# An antibody Fv against a MarR family regulator

The starting design was an antibody Fv for which modelling found no reliable position on its target, a MarR family DNA-binding transcriptional regulator from Ferrimonas. None of these binders was made or tested, so all structures and outcomes are predictions.

Target: MALERHITRRWRELPQDAGMALSYGEYDYLQTLAELGSVRLSDLALEMRVSKPTASSMVKRLQAKGLLQRNACPEDGRASLLSLSESGRTLLNRDGETYARFVGELLAGLTEPEHQQLATLLQRMVQQSQSGQR

Starting design: VH: EVQLVESGGGLVKPGGSLKLSCTASGFTFSDYDMSWVRQTPEKRLEWVAFITNKLGRTYYPDTVKGRFTISRDNAENTLYLQMSSLKSEDTAIYYCARWSDNTLDYWGLGTTLTVSS VL: DIQMTQSPSSLSASLGGRVTITCKASQDIDDDLAWYQHKPGKGPRLLIHYADTLRPGIPSRFSGSGSGRDYSFSISNLEPEDVATYYCLQLYGPLSFGAGTKLELK

Here is the predicted structure of the unmutated complex.
């Protein structure tokens, strides 16, 4: 809890402190789309664990910024597949470098064996969380 | 420098099976949805299959649904089309095509399937 | 499904001339239309997207226009390399192509 709160608070500060183009929420949606690839709005809402109206509102804002693209579903032109635009990929990569430096700062006080132990423990925690979500 | 290279075409008897491959280079394959499109002997172009880049959702027209399976291996930068229960009307040049910005922006050179007795 | 009626099926024109090819959709397709050039032994080449948006690297003598159901494609100042078959593609619904137009030089 204390570690999670520290990381979350620092994360919320990064866009302003580092001159980043994306808010935390925007980055989270774009990163999720990068991981899911081309998906329907309902798939994105499910992965983000938000309602469809909530996901739709953010998607509209990101589309207005040119960061997402809509592709017609090949079987049903009334449905849409969402994915990153080239601008969205570029911006995600730029801001991702700043987050990578942030993670490096968190790790700077640890030894190499401690980095490996932490990575192993975090992987086990993620696997446990994903199994519980089935 | 985007390149798409199809292979695996040939002569097959009706009712037979064949698997086509398409190797991609010059771009990050896993970032793009992919499609197969065929050109009939009458020079008509027909969409055959579509697959999304990461979840691998697949879409087909009714003419091939249940007989054709599109798949991909993002680690090998390769797209596949498994065709079964082949009919003479499946005779065509099969193109691999990249989906970007709501269109098919790059196509391969094609590989020819002939279905005849 | 959306039917694309492309015309003419073939045409012949002189070097330096101008040709126009049309595609009519069976319903409104909201400018979700592309034009392709296809030469034997090669894959189709995307020329125009969104009815009128020329792809980077395509000469400006190629152009597109139209809206709703009615779309046109033109080549001005015809050159020998323009000998090809041209197709429209609608992307509004399940993908469908026009029947193609074979262009020859006189």
């Amino acid at each position: 809890m204390a570690l999670e709160r520290h990381i979350t608070r620092r994360w919320r500060e990064l866009p302003q402190d580092a001159g980043m183009a994306l808010s935390y929420g925007e980055y989270d949606y774009l990163q999720t789309l990068a991981e899911l690839g081309s998906v329907r709005l309902s798939d994105l809402a499910l992965e983000m664990r938000v309602s469809k109206p909530t996901a739709s509102s953010m998607v509209k804002r990101l589309q207005a910024k040119g960061l997402l693209q809509r592709n017609a579903c090949p079987e049903d032109g009334r449905a849409s597949l969402l994915s990153l635009s080239e601008s969205g990929r570029t911006l995600l990569n730029r801001d991702g470098e700043t987050y990578a430096r942030f993670v490096g700062e968190l790790l700077a006080g640890l030894t190499e064996p401690e980095h490996q132990q932490l990575a192993t423990l975090l992987q086990r925690m993620v696997q446990q969380s994903q199994s519980g979500q089935r | 420098e985007v390149q798409l290279v199809e292979s695996g075409g040939g002569l097959v008897k009706p009712g037979g099976s064949l698997k086509l491959s398409c190797t991609a280079s010059g771009f990050t394959f896993s970032d793009y949805d992919m499609s197969w499109v065929r050109q009939t002997p009458e020079k008509r172009l027909e969409w055959v299959a579509f697959i999304t880049n990461k979840l691998g959702r697949t879409y087909y027209p009714d003419t091939v649904k249940g007989r054709f399976t599109i798949s991909r291996d993002n680690a090998e930068n390769t797209l596949y089309l498994q065709m079964s229960s082949l009919k003479s009307e499946d005779t065509a040049i099969y193109y691999c095509a990249r989906w970007s910005d709501n269109t098919l922006d790059y196509w391969g050179l094609g590989t020819t399937l002939t279905v005849s007795s | 499904d959306i039917q694309m009626t492309q015309s003419p099926s073939s045409l012949s024109a002189s070097l330096g001339g101008r040709v126009t090819i049309t595609c009519k959709a069976s319903q409104d397709i909201d400018d979700d239309l592309a034009w392709y050039q296809h030469k034997p032994g090669k894959g189709p080449r995307l020329l125009i997207h969104y009815a009128d948006t020329l792809r980077p690297g395509i000469p400006s003598r190629f152009s597109g226009s139209g809206s709703g159901r009615d779309y046109s494609f033109s080549i001005s100042n015809l050159e020998p390399e323009d000998v090809a078959t041209y197709y429209c593609l609608q992307l509004y619904g399940p993908l469908s192509f026009g029947a193609g137009t074979k262009l020859e030089l006189k």

Numbering runs sequentially along each chain, without an antibody numbering scheme.

## CDR-H2 and CDR-L3

Design 1 combined heavy-chain Y59H in CDR-H2 with light-chain P94I in CDR-L3; neither original residue had assignable contacts. It was superior by the score and became the template for further changes. Heavy-chain His59 lay against target loop residues Pro74 and Glu75 and hydrogen-bonded to the latter, while light-chain Ile94 grazed that proline. Either change may have helped seat the antibody.

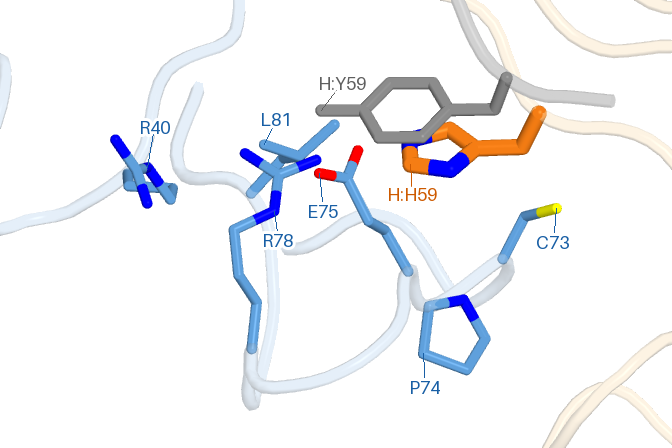
Heavy-chain Y59H near target Pro74 and Glu75, with the old side chain gray, the new one orange and target residues blue. The close-ups each come from a single predicted structure, whose polar contacts are dashed; a bond that most other predictions lack is treated as absent in the text.

Design 2 carried heavy-chain F50Y/K54R. Phe50 had rested on target Leu81, while Lys54 had met target Leu36 and Gly37 and hydrogen-bonded to the backbone of target Ala34. The pair was predicted to be severely damaging. No dependable pose remained to show which change was responsible.

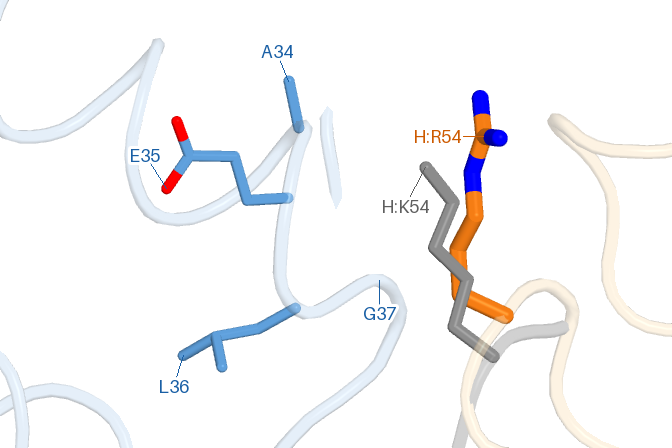
Heavy-chain K54R beside target Ala34, Leu36 and Gly37.

## CDR-H3 and CDR-H2

Design 3 introduced heavy-chain S100Y in CDR-H3, where serine had only brushed target Gln69. It was predicted to bind much more tightly and became the template. Tyr100 lay against target Gln69, Ser85 and Glu86 and hydrogen-bonded to the Glu86 backbone; heavy-chain Tyr32 also gained a hydrogen bond to that glutamate. The large ring probably bridged a gap that serine could not span.

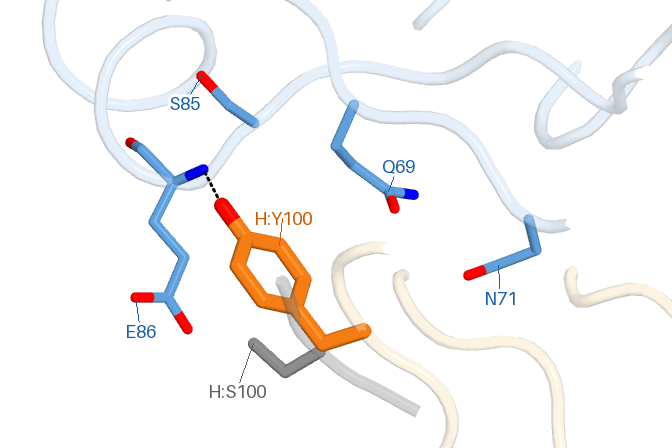
Heavy-chain S100Y with target Gln69, Ser85 and Glu86.

In design 4, heavy-chain F50N/N53T replaced a ring that contacted target Pro74 and Leu81, and an asparagine that met target Gly37 and hydrogen-bonded to the target's Ser38 backbone. The result was far inferior by the score, with no trustworthy placement. Lost nonpolar contact, a lost hydrogen bond or both could account for this.

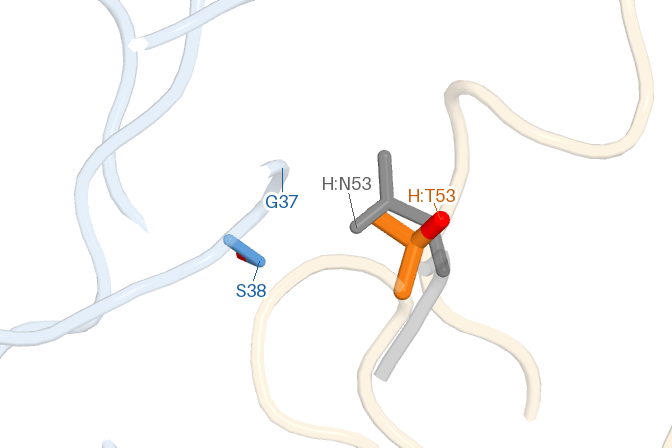
Heavy-chain N53T overlaid on the template's pose, near target Gly37 and Ser38.

Design 5 made heavy-chain F50Y/H59Y. Phe50 had covered target Pro74 and Leu81, and His59 had lain along target Cys73, Pro74 and Glu75, hydrogen-bonding to the last. The combination was predicted to be advantageous and was carried forward as the template. Both tyrosines preserved the packing, and Tyr50 added a hydrogen bond to target Asn71. That gain may have outweighed target Glu75 losing its hydrogen bond to the histidine and its salt bridge to heavy-chain Lys65, though neither change was isolated. The result also cast suspicion on K54R in design 2, although that template differed.

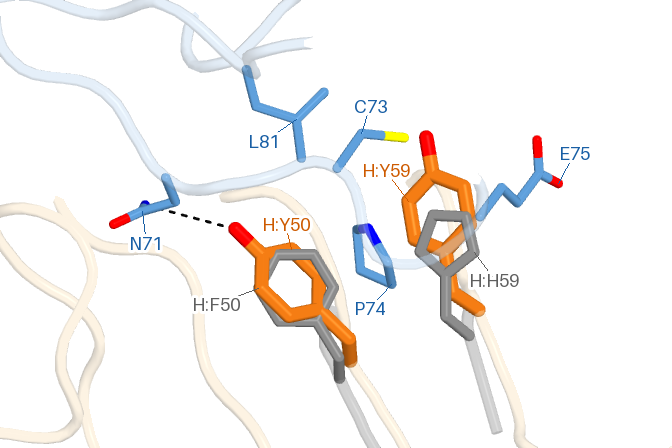
Heavy-chain F50Y/H59Y around target Asn71, Pro74, Glu75 and Leu81.

Design 6 tried heavy-chain Y50E/N102H. Tyr50 had contacted target Asn71, Pro74 and Leu81. Asn102 had hydrogen-bonded through its backbone to target Asn71 and the target's Arg70 backbone, while also resting on Asn71 and bonding to the target's Ala72 backbone. Predicted binding was much weaker, and the Fv could not be placed reliably. A carboxylate beside nonpolar proline and leucine was plausibly costly, but the histidine may have contributed.

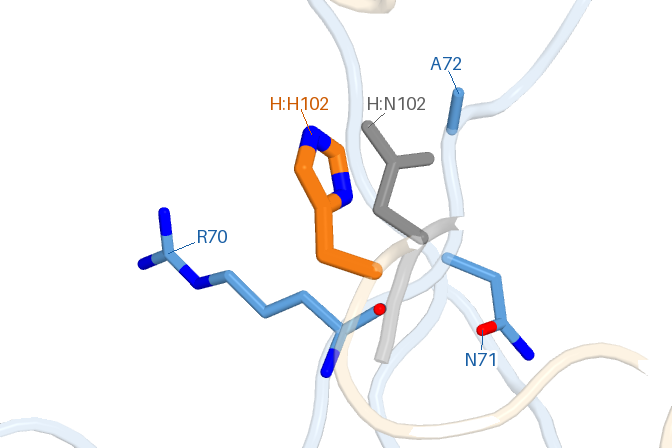
Heavy-chain N102H beside target Arg70, Asn71 and Ala72.

Design 7 paired heavy-chain N102V, at that same contact with the target strand, with light-chain Y92T, where tyrosine had skimmed target Gly77 and Arg78. It was far inferior by the score and had no credible pose. Branched, nonpolar valine may have disturbed the hydrogen bonding along the strand, although its effect could not be separated from the threonine's.

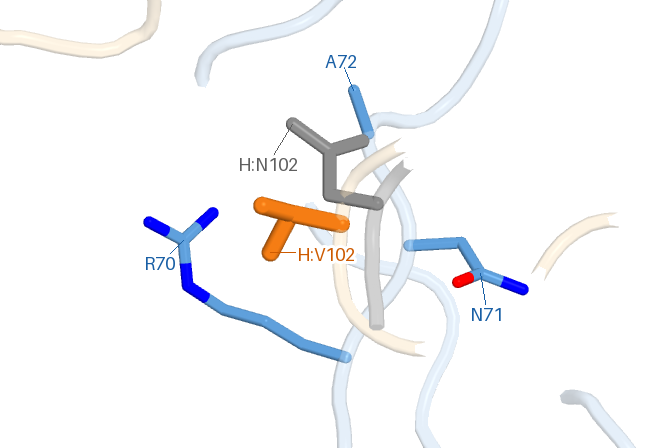
Heavy-chain N102V with target Arg70, Asn71 and Ala72.

## Around target Gln69, Glu86 and Arg89

Design 8 made heavy-chain D31N in CDR-H1. The aspartate had engaged target Arg89 through packing, a salt bridge and a hydrogen bond from its own backbone. The change was predicted to be tolerated, with no clear gain, so the template stayed. Asn31 still touched and hydrogen-bonded to the arginine, suggesting that the charge was dispensable.

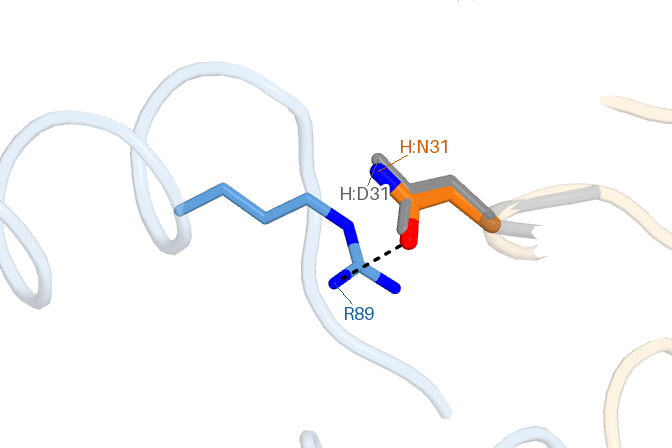
Heavy-chain D31N facing target Arg89.

Design 9, heavy-chain Y100Q, replaced the ring lying across target Gln69, Ser85 and Glu86. It was predicted to bind more weakly. Glutamine made only glancing contact with target Gln69 and Asn71, and heavy-chain Asp31 lost its backbone hydrogen bond to target Arg89. A flexible amide apparently could not replace the ring's broad surface.

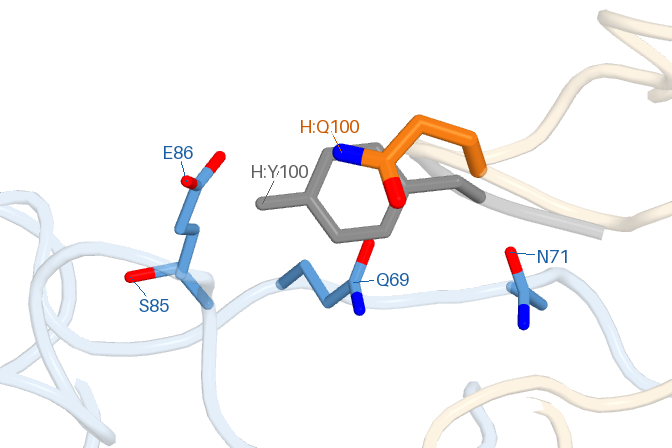
Heavy-chain Y100Q among target Gln69, Asn71, Ser85 and Glu86.

Design 10 exchanged the same ring through heavy-chain Y100D. The change was predicted to be damaging. Asp100 hydrogen-bonded to target Gln69 but lacked the packing. Heavy-chain Tyr32 switched its hydrogen bond from target Glu86 to Arg89, which lost its bond to the heavy-chain Asp31 backbone. Together, serine, glutamine and aspartate suggested that polarity alone was insufficient here.

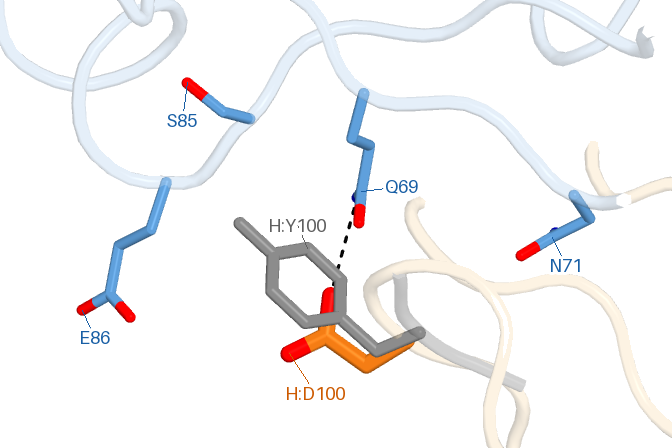
Heavy-chain Y100D among target Gln69, Asn71, Ser85 and Glu86.

## The CDR loops across the target site

In design 11, heavy-chain Y59R replaced the tyrosine lying along target Cys73, Pro74 and Glu75. Much weaker binding was predicted, with no settled pose. Although arginine could in principle pair with the glutamate, this loop seemed to prefer a ring against its proline, as both tyrosine and histidine had provided.

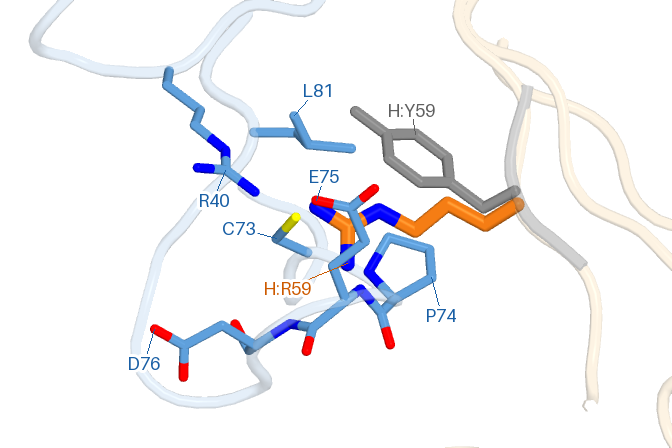
Heavy-chain Y59R overlaid on the template's pose, near target Cys73, Pro74 and Glu75.

Design 12 carried heavy-chain Y32W/L55E. Tyr32 had hydrogen-bonded to target Glu86, and Leu55 had lightly touched target Leu36 and Val39. It was inferior by the score. Trp32 met target Glu86 without the hydrogen bond, and Glu55 just reached target Leu36. Heavy-chain Tyr100 lost its packing against target Gln69 and Ser85 and its bond to the Glu86 backbone, perhaps because the bulkier tryptophan displaced it.

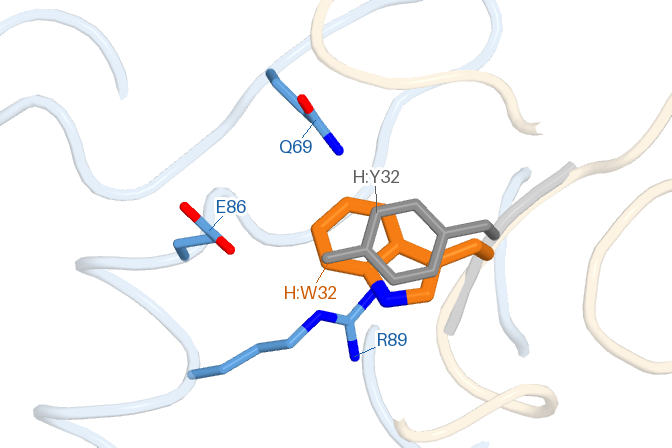
Heavy-chain Y32W with target Gln69, Glu86 and Arg89.

Design 13, heavy-chain Y32K/Y59H, altered the hydrogen-bond partner of target Glu86 and the ring against target Pro74. The pair was predicted to be highly damaging and left the pose uncertain. Because histidine had been accommodated earlier, lysine was the likelier cause, though this remained unproven.

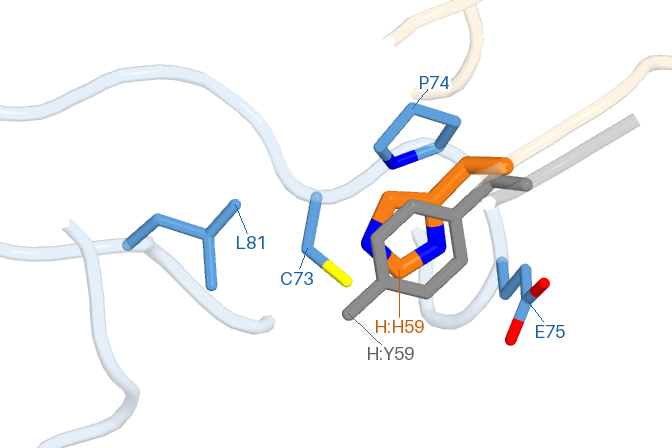
Heavy-chain Y59H beside target Cys73, Pro74 and Glu75.

Design 14 introduced heavy-chain D31Y/N102P, at the salt bridge to target Arg89 and the backbone pairing with target Arg70. By the score it was greatly inferior, and no reliable complex emerged. Proline lacks a backbone NH and restricts loop shape, so it may have broken the pairing; the bulky tyrosine could also have interfered.

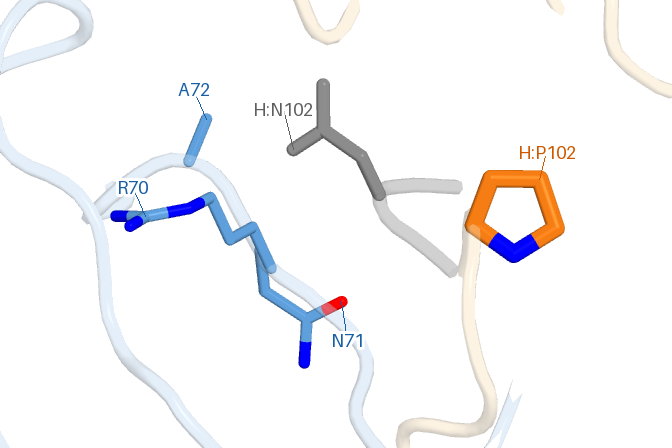
Heavy-chain N102P beside target Arg70, Asn71 and Ala72.

In design 15, heavy-chain L55P/Y59K replaced a leucine grazing target Leu36 and Val39 and the ring along target Cys73 to Glu75. It was predicted to bind far more weakly and lacked a convincing placement. Lysine may have fitted poorly, as arginine apparently had, or proline may have distorted CDR-H2.

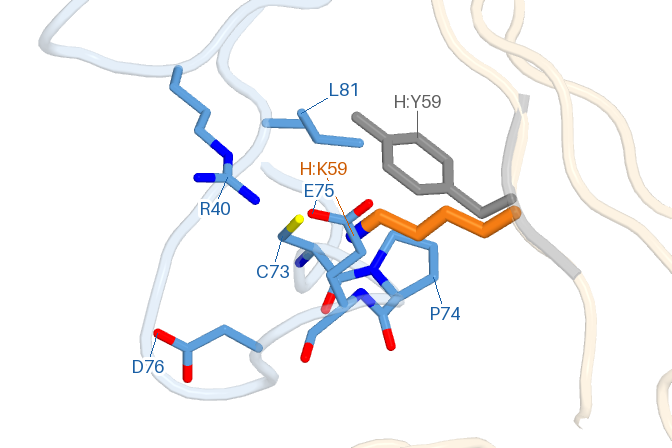
Heavy-chain Y59K overlaid on the template's pose, near target Cys73, Pro74 and Glu75.

Design 16 joined heavy-chain N102Y with light-chain Y92H. The asparagine had bonded along target Arg70 to Ala72, and the light-chain tyrosine had brushed target Gly77 and Arg78. Weaker binding was predicted. Heavy-chain Tyr102 kept its backbone hydrogen bonds and lay along the same stretch, while light-chain His92 remained peripheral. The hydrogen bond to target Ala72 disappeared, as did that from the heavy-chain Asp31 backbone to target Arg89. Extra packing apparently did not compensate.

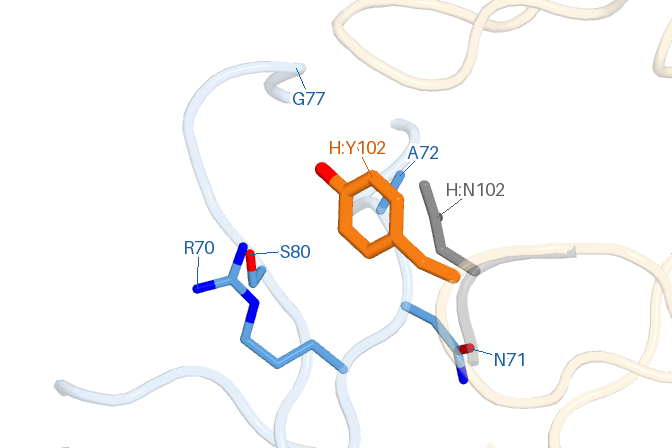
Heavy-chain N102Y with target Arg70, Asn71, Ala72 and Gly77.

Design 17 made heavy-chain D33E, where aspartate had hydrogen-bonded to target Ser38 and Asn71. The change was predicted to be severely damaging, leaving no dependable pose. Since the charge was unchanged, the extra methylene probably pushed the carboxylate out of a closely fitted site.

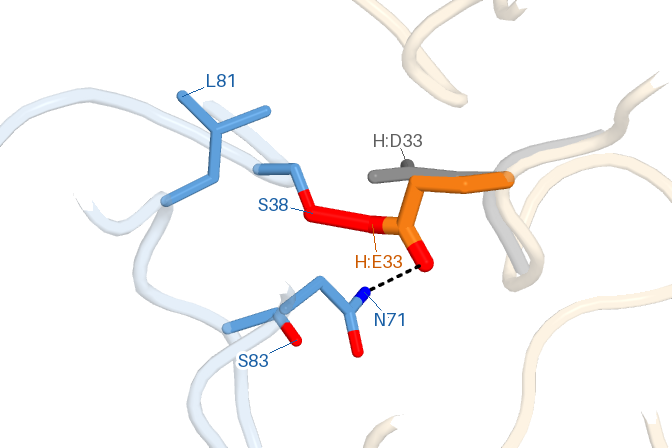
Heavy-chain D33E near target Ser38 and Asn71.

## The whole interface

Design 5 was the best overall, far superior to the start by the score. It carried heavy-chain F50Y/S100Y and light-chain P94I, with heavy-chain position 59 restored to tyrosine.

Final design: VH: EVQLVESGGGLVKPGGSLKLSCTASGFTFSDYDMSWVRQTPEKRLEWVAYITNKLGRTYYPDTVKGRFTISRDNAENTLYLQMSSLKSEDTAIYYCARWYDNTLDYWGLGTTLTVSS VL: DIQMTQSPSSLSASLGGRVTITCKASQDIDDDLAWYQHKPGKGPRLLIHYADTLRPGIPSRFSGSGSGRDYSFSISNLEPEDVATYYCLQLYGILSFGAGTKLELK

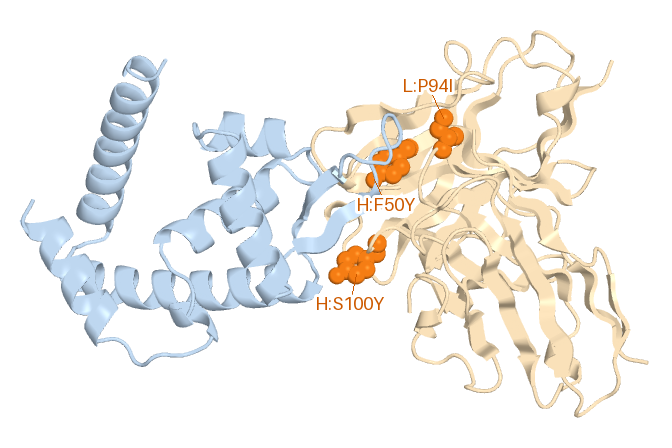
The final complex, with the target pale blue, the binder pale orange and side chains differing from the start as orange spheres.

The predictions favored aromatic rings on the heavy chain: Tyr100 across target Gln69, Ser85 and Glu86, which was the clearest single gain, and Tyr50 and Tyr59 around target Pro74. They also favored keeping short polar heavy-chain residues, with Asp33 at target Ser38 and Asn71 and, less certainly, Asn102 along target Arg70 to Ala72. Heavy-chain position 31 accepted either aspartate or asparagine against target Arg89. Heavy-chain Tyr32, Asn53 and Lys54 seemed worth retaining, though they were changed only in pairs.

On the heavy chain, the predictions argued against long positive side chains at 59, smaller polar ones at 100 and extra length at 33. Paired changes also cautioned against removing the ring at 50 or placing proline at 55 or 102.